# Substitutions in a Nanobody Against a DUF7661 Domain-Containing Protein

The target was a DUF7661 domain-containing protein from Oxalobacteraceae, and the binder was a nanobody. The site posed a mixed chemical problem. A loop offered the greasy side chains of I39, P41, F43 and I44, while the neighbouring helices carried the acids E48, D55 and E59, with E45 at the loop's edge. A binder had to bury the first group without leaving the second unanswered. All structures and outcomes here were computed; no binding was measured.

Both chains are numbered sequentially, so nanobody positions do not follow an antibody scheme.

Target sequence: MPAIKFNVFGRLVQVVHTAEGWRSYYPGADGKRRPASFIIPDFIEEDELVQYLGDLFHESASPGNPEVLRLD

Starting nanobody: QVQLQESGGGLVQAGGSLRLTCALSERNSSLYAMGWFRQPPGKEREFVASLRVSTGRTHYTDSVKGRFTISRDNAENTLYLQMNSLKTEDTAVYYCAALLLIRVGGILGVVYWGQGTQVTVSS

Co-folded model of the target and the binder:
Amino acid sequence: MPAIKFNVFGRLVQVVHTAEGWRSYYPGADGKRRPASFIIPDFIEEDELVQYLGDLFHESASPGNPEVLRLD
Amino acid sequence: QVQLQESGGGLVQAGGSLRLTCALSERNSSLYAMGWFRQPPGKEREFVASLRVSTGRTHYTDSVKGRFTISRDNAENTLYLQMNSLKTEDTAVYYCAALLLIRVGGILGVVYWGQGTQVTVSS
């Protein structure tokens, strides 16, 4: 499954939908990705991901990075 | 910390109805969503229905749309699943789940599960 990419208040996040639910990753500078330190349960739908990530990380919002953006 | 207890399962004939109840042990301001899952015999646990606490928005898997209704009583801290027009393929252990936006063990976002209640639909 292709990764869905987000800018989460200035941090890059990749999300992959698997048979077991969502898996989240931080991209690495070496081209390898690391598992993220948060969970997206499988009942969160794809069209909810921007809102969910915004709610999850709301304290990271800043004037320079005020929102979560889906990248593609 | 949050404990969930399902009840209301049992044996019912096809075409019948059951109402499942899930009681949460305490209110929690971090409660984001609740839902019902089921595990049919010999199969993986699968999504049934969910509800978003702040908006009341609901979601259902296709096979239960029009037959099942998820609802919540905020005053009683209780989640319900009204199951109508039951079919033999609805036979499963039904689990309640709650998603809290808290950090536990360095991981943000926690799902708590109940122990499950058996629903058996006979023809």
């Amino acid at each position: 499954m292709p990764a869905i990419k987000f800018n989460v208040f200035g941090r890059l996040v990749q999300v992959v939908h698997t048979a077991e639910g969502w898996r989240s990753y931080y991209p690495g500078a070496d081209g390898k990705r690391r598992p993220a330190s948060f969970i997206i349960p499988d009942f969160i739908e794809e069209d909810e991901l921007v809102q969910y990530l915004g709610d999850l990380f709301h304290e990271s919002a800043s004037p320079g990075n005020p929102e979560v953006l889906r990248l593609d | 910390q949050v404990q969930l207890q399902e009840s209301g399962g049992g044996l019912v004939q096809a075409g019948g109805s059951l109402r499942l109840t899930c009681a949460l042990s305490e209110r929690n301001s971090s409660l984001y969503a609740m839902g019902w899952f089921r595990q049919p015999p010999g199969k993986e646990r699968e999504f049934v229905a969910s509800l978003r606490v702040s908006t009341g928005r609901t979601h259902y898997t296709d096979s239960v749309k029009g037959r099942f209704t998820i609802s919540r009583d905020n005053a009683e801290n209780t989640l319900y699943l009204q199951m109508n027009s039951l079919k033999t393929e609805d036979t499963a252990v039904y689990y309640c789940a709650a998603l809290l936006l808290i950090r536990v063990g360095g991981i943000l976002g926690v799902v708590y599960w109940g122990q499950g209640t058996q629903v058996t639909v006979s023809s």

In the starting model, L99, L101, I107, L108 and V111 of CDR3 supplied most of the greasy surface. Y32 of CDR1 met Y52 and D55 of the target, and R52 of CDR2 paired with E48.

## 1. L99→H

The first mutant changed L99 in CDR3, a leucine packed against P41 and F43 of the target. Histidine is more polar and carries a ring. The substitution was predicted to be harmful, and the starting design remained the current lead. No reliable interface was modelled for H99, so its contacts could not be read. A likely reason is that a polar ring suited this greasy patch less well than leucine.

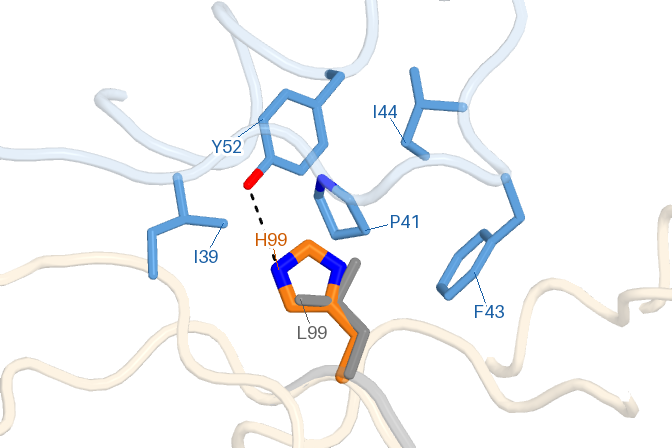
L99→H, with the old side chain in gray, the new one in orange and target residues I39, P41, F43, I44 and Y52 in blue. These views use one predicted model apiece and draw its polar contacts as dashes; only those that persist from model to model count as bonds in the text.

## 2. L108→Y

L108, also in CDR3, lay against F38, L56 and F57 of the target, and its backbone hydrogen-bonded with the backbone of S37 and I39. Tyrosine replaced it. The mutant was inferior by the score, and the lead stood. The model gave no dependable placement for Y108. The larger aromatic side chain may simply have been too bulky here.

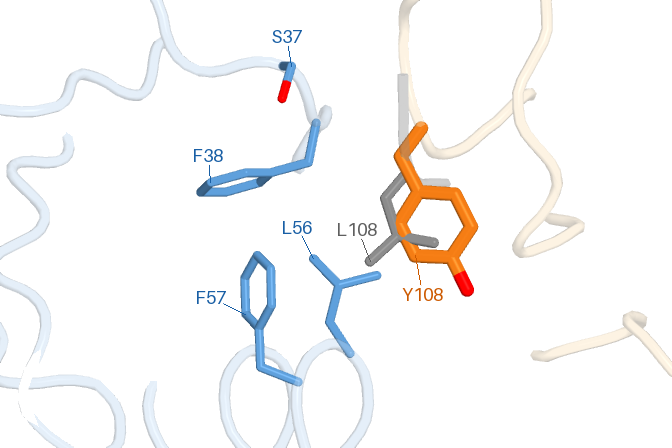
L108→Y beside target residues S37, F38, L56 and F57.

## 3. L101→Q

L101 of CDR3 packed on Y52, D55 and L56 of the target. Glutamine is of similar size but polar. This mutant came out behind in the prediction and was not carried forward. Q101 kept only L56. Elsewhere Y32 and L99 gained packing on I44, and R57 on E48, yet these did not compensate. The loss probably reflects a polar group taking the place of a greasy one against Y52.

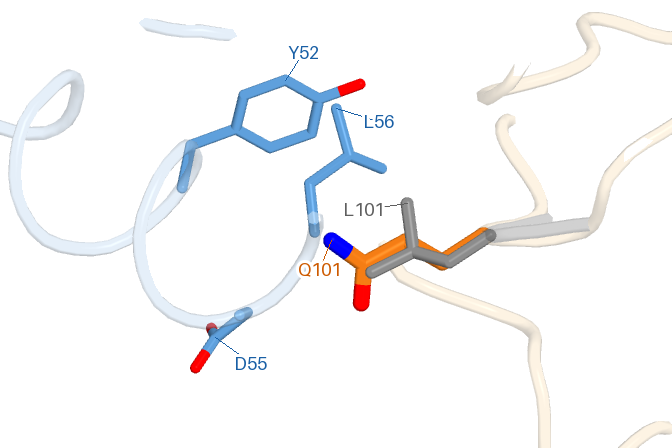
L101→Q beside target residues Y52, D55 and L56.

## 4. L108→Q

Position 108 was revisited with glutamine in place of the leucine that packed on F38, L56 and F57 and made backbone hydrogen bonds with S37 and I39. The substitution was predicted to be helpful, and Q108 entered the current lead.

Q108 itself made only marginal contact with L56. The gain appeared nearby: R103 of the nanobody formed a salt bridge with E59, and I107 moved from S37 and F38 onto L56, while L101 gave up L56. The new charge pairing may account for the improvement, since the contacts of Q108 do not.

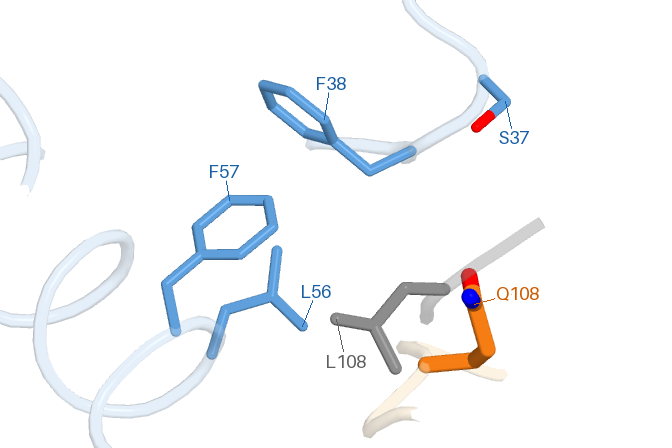
L108→Q beside target residues S37, F38, L56 and F57.

## 5. G35→Q

G35, at the end of CDR1, had no steady contact with the target. Glutamine put a long side chain where there had been none. The mutant underperformed in silico by a wide margin, and the lead kept its glycine. No trustworthy interface was returned. Lost contacts cannot explain this, as G35 made none; a plausible cause is that the position had no room for a side chain.

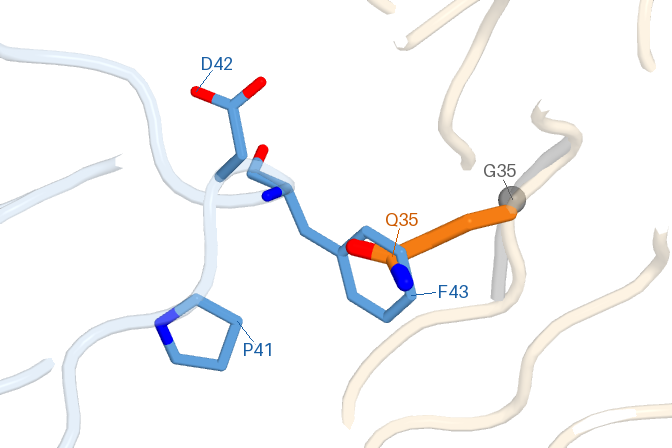
G35→Q laid onto the earlier design's pose, with target residues P41, D42 and F43.

## 6. Y32→F

Y32 of CDR1 packed on Y52 and D55 of the target and hydrogen-bonded to D55. Phenylalanine keeps the ring and removes only the hydroxyl. By the score the mutant was inferior, and Y32 was retained. F32 still packed on Y52 and added I44, but contact with D55 was gone. R57 gained a salt bridge with E48 and L99 gained I44, without rescuing the result. The missing hydrogen bond to an acid is the likeliest reason.

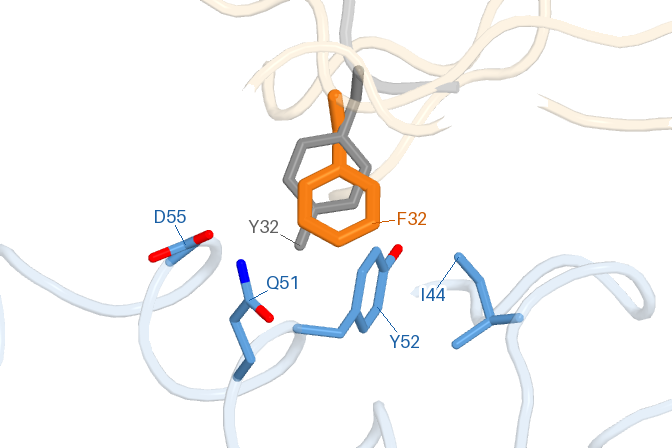
Y32→F beside target residues I44, Q51, Y52 and D55.

## 7. Y32→M, M34→Y and H59→E

Three substitutions were made together. Y32→M replaced the tyrosine that met Y52 and D55, M34→Y altered a CDR1 residue without steady target contact, and H59→E changed a CDR2 histidine packed on E45 of the target. The combination was predicted to be strongly harmful, and none of it was kept. No contacts could be read with confidence. Placing a negative charge near E45 may have contributed, but the three effects cannot be separated.

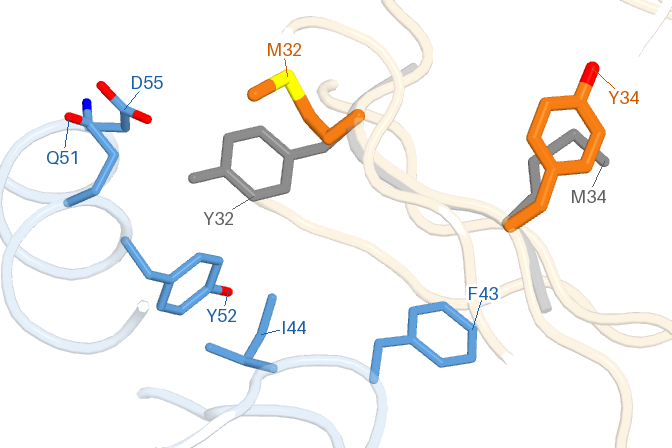
Y32→M and M34→Y laid onto the earlier design's pose, with target residues F43, I44, Q51, Y52 and D55.

## 8. V111→W

V111, late in CDR3, packed on P41 of the target. Tryptophan is also greasy but far larger. In the prediction this mutant came out well behind, and the lead was unchanged. W111 had no dependable position in the model. Because the greasy character was preserved, excess size is the more likely fault.

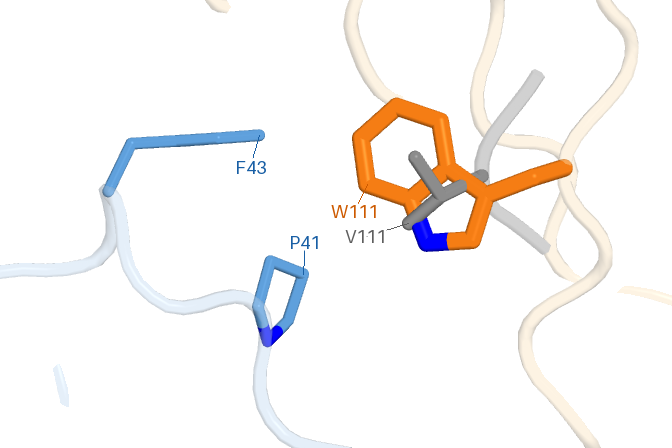
V111→W beside target residues P41 and F43.

## 9. L99→W

L99 still packed on P41 and F43 when tryptophan was introduced in its place. The larger ring did not help: the mutant underperformed in silico, and leucine stayed. W99 held both P41 and F43, but Y32 lost its hydrogen bond and packing with D55, and F37 left F43. New contacts included an R57 salt bridge with E48, L101 packing on L56 and a backbone hydrogen bond between Q108 and S37. The bulk of tryptophan probably displaced its neighbours.

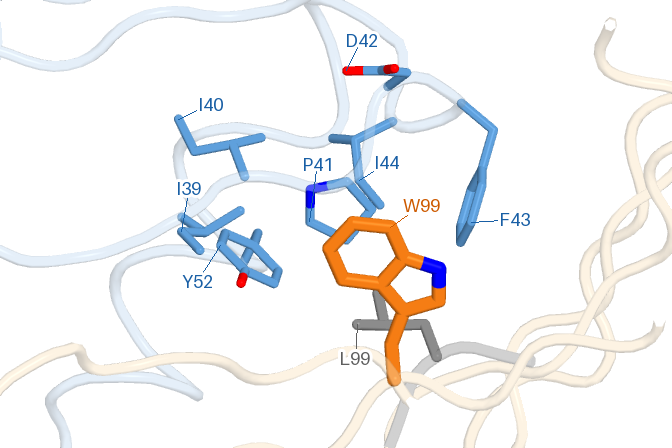
L99→W beside target residues I39, I40, P41, D42, F43, I44 and Y52.

## 10. Y32→A, L101→V and I107→V

This mutant trimmed three contact residues at once: Y32, which met Y52 and D55 of the target; L101, which packed on the same pair; and I107, which lay on L56. It was far inferior by the score, and all three original residues were retained. The modelled interface was too uncertain to interpret. Loss of buried surface is a reasonable explanation for the set, though no single substitution can be blamed.

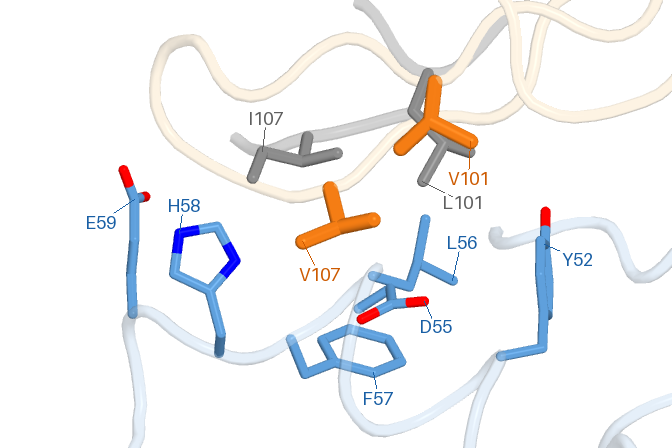
I107→V and L101→V laid onto the earlier design's pose, with target residues Y52, D55, L56, F57, H58 and E59.

## 11. I107→Q

I107 of CDR3 packed on L56 of the target, and glutamine replaced it alone. The substitution was predicted to be harmful, so isoleucine remained. Q107 shifted to I39, and the salt bridge between R103 and E59 disappeared. L101 gained L56, while Q108 gained F38 and a backbone hydrogen bond with S37. A polar side chain was probably a poorer partner for L56, and the lost charge pair may have added to the cost.

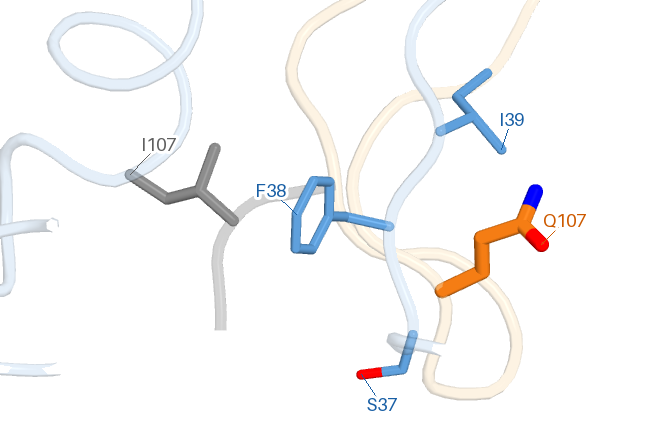
I107→Q, with the old binder laid onto the new pose and target residues S37, F38 and I39.

## 12. R52→Y

R52 of CDR2 formed a salt bridge with E48 of the target. Tyrosine gave up the positive charge for an aromatic ring with a hydroxyl. This mutant outperformed the lead in silico by a large margin, and Y52 was carried forward.

The nanobody's Y52 packed on I44, E45 and E48 and hydrogen-bonded to E45. S50 also hydrogen-bonded to E45, F47 packed on it, and R57 took up a salt bridge with E48; L99 lost F43. Tyrosine probably suited this mixed spot because it could cover I44 and still satisfy an acid, while R57 supplied the charge.

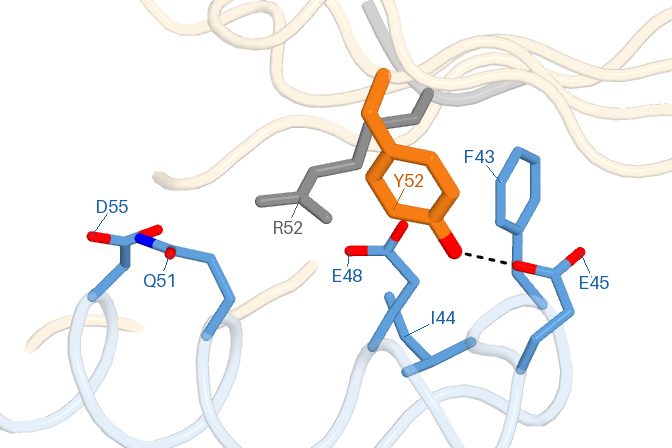
R52→Y beside target residues F43, I44, E45, E48, Q51 and D55.

## 13. Y52→I

The new Y52, packed on I44, E45 and E48 and hydrogen-bonded to E45, was next exchanged for isoleucine. The mutant was predicted to be much worse, and tyrosine stayed. I52 touched only E48. The hydrogen bonds of S50 to E45 and of H59 to E48 were lost, and F47 moved from E45 to F43. Y32 gained I44, and S50 gained a hydrogen bond to the backbone of F43. An aliphatic side chain could not hydrogen-bond to the acids, which probably explains much of the loss.

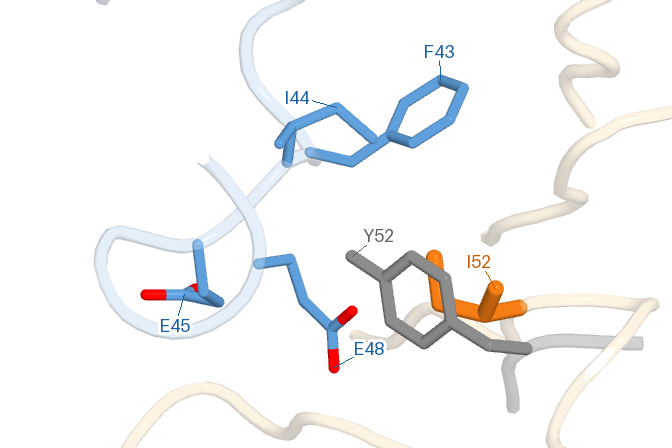
Y52→I beside target residues F43, I44, E45 and E48.

## 14. L99→W

In the current lead L99 packed on P41 and I44, and tryptophan was tried there again. It came out far behind in the prediction, and L99 was kept. This time no reliable interface was obtained. As before, excess bulk is the simplest explanation.

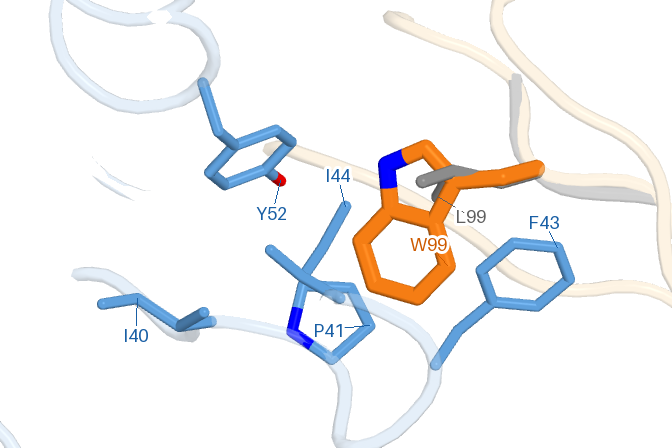
L99→W laid onto the earlier design's pose, with target residues I40, P41, F43, I44 and Y52.

## 15. A97→S

A97, at the start of CDR3, packed on F43 of the target. Serine adds one hydroxyl. The substitution was predicted to be harmless but brought no gain, so alanine remained in the lead. S97 packed on F43 just as A97 had, consistent with the small change in size.

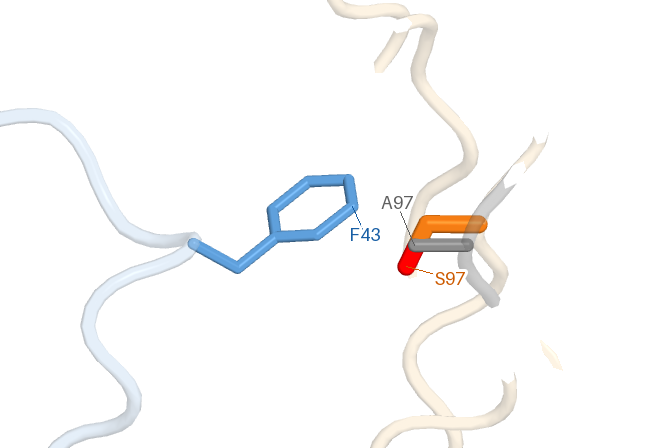
A97→S beside target residue F43.

## 16. N28→S, I107→L and G109→P

Three substitutions were again combined. N28 of CDR1 had no steady target contact, I107 packed on L56, and G109 of CDR3 only grazed P41, Y52 and L56. The mutant was superior by the score, and all three changes were carried forward.

S28 still made no steady contact and L107 stayed on L56, whereas P109 packed on I39 and P41. L99 regained F43, L101 lost D55 and V111 lost P41. The added greasy surface of proline may have helped, but the three contributions were not isolated.

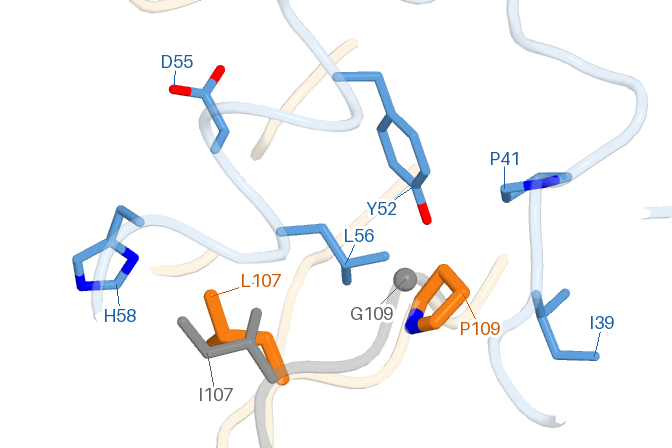
I107→L and G109→P beside target residues I39, P41, Y52, D55, L56 and H58.

## The final design and what the target wants

The last mutant was the overall best, predicted to be far superior to the starting design. It carried N28→S, R52→Y, I107→L, L108→Q and G109→P.

Final nanobody: QVQLQESGGGLVQAGGSLRLTCALSERSSSLYAMGWFRQPPGKEREFVASLYVSTGRTHYTDSVKGRFTISRDNAENTLYLQMNSLKTEDTAVYYCAALLLIRVGGLQPVVYWGQGTQVTVSS

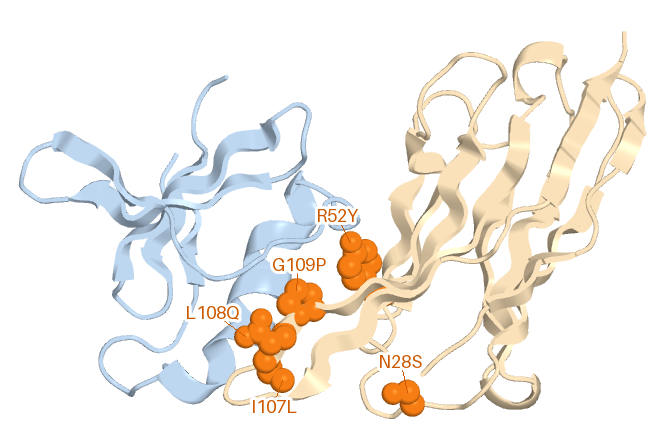
The whole final complex, with the target in pale blue, the nanobody in pale orange and the side chains that differ from the start as orange spheres.

The predictions favored a greasy centre bordered by groups that answer acids. Leucine at 99 suited P41, F43 and I44; histidine and tryptophan both fared worse. Leucine at 101 was preferred to glutamine, and a greasy residue at 107 to glutamine, though leucine's advantage over isoleucine there was never isolated. Proline at 109 was promising on the same terms.

Around that centre, tyrosine was favored at 32, facing D55, and at 52, facing I44, E45 and E48, where it surpassed both arginine and isoleucine. R57 and R103 were modelled in salt bridges with E48 and E59, but neither was tested by substitution.

The predictions advised against bulk at 99 and 111, a side chain at 35 and tyrosine at 108, where glutamine did better. New negative charge beside E45 or E48 also seems unwise on general grounds, although the one mutant that tried it changed two other residues.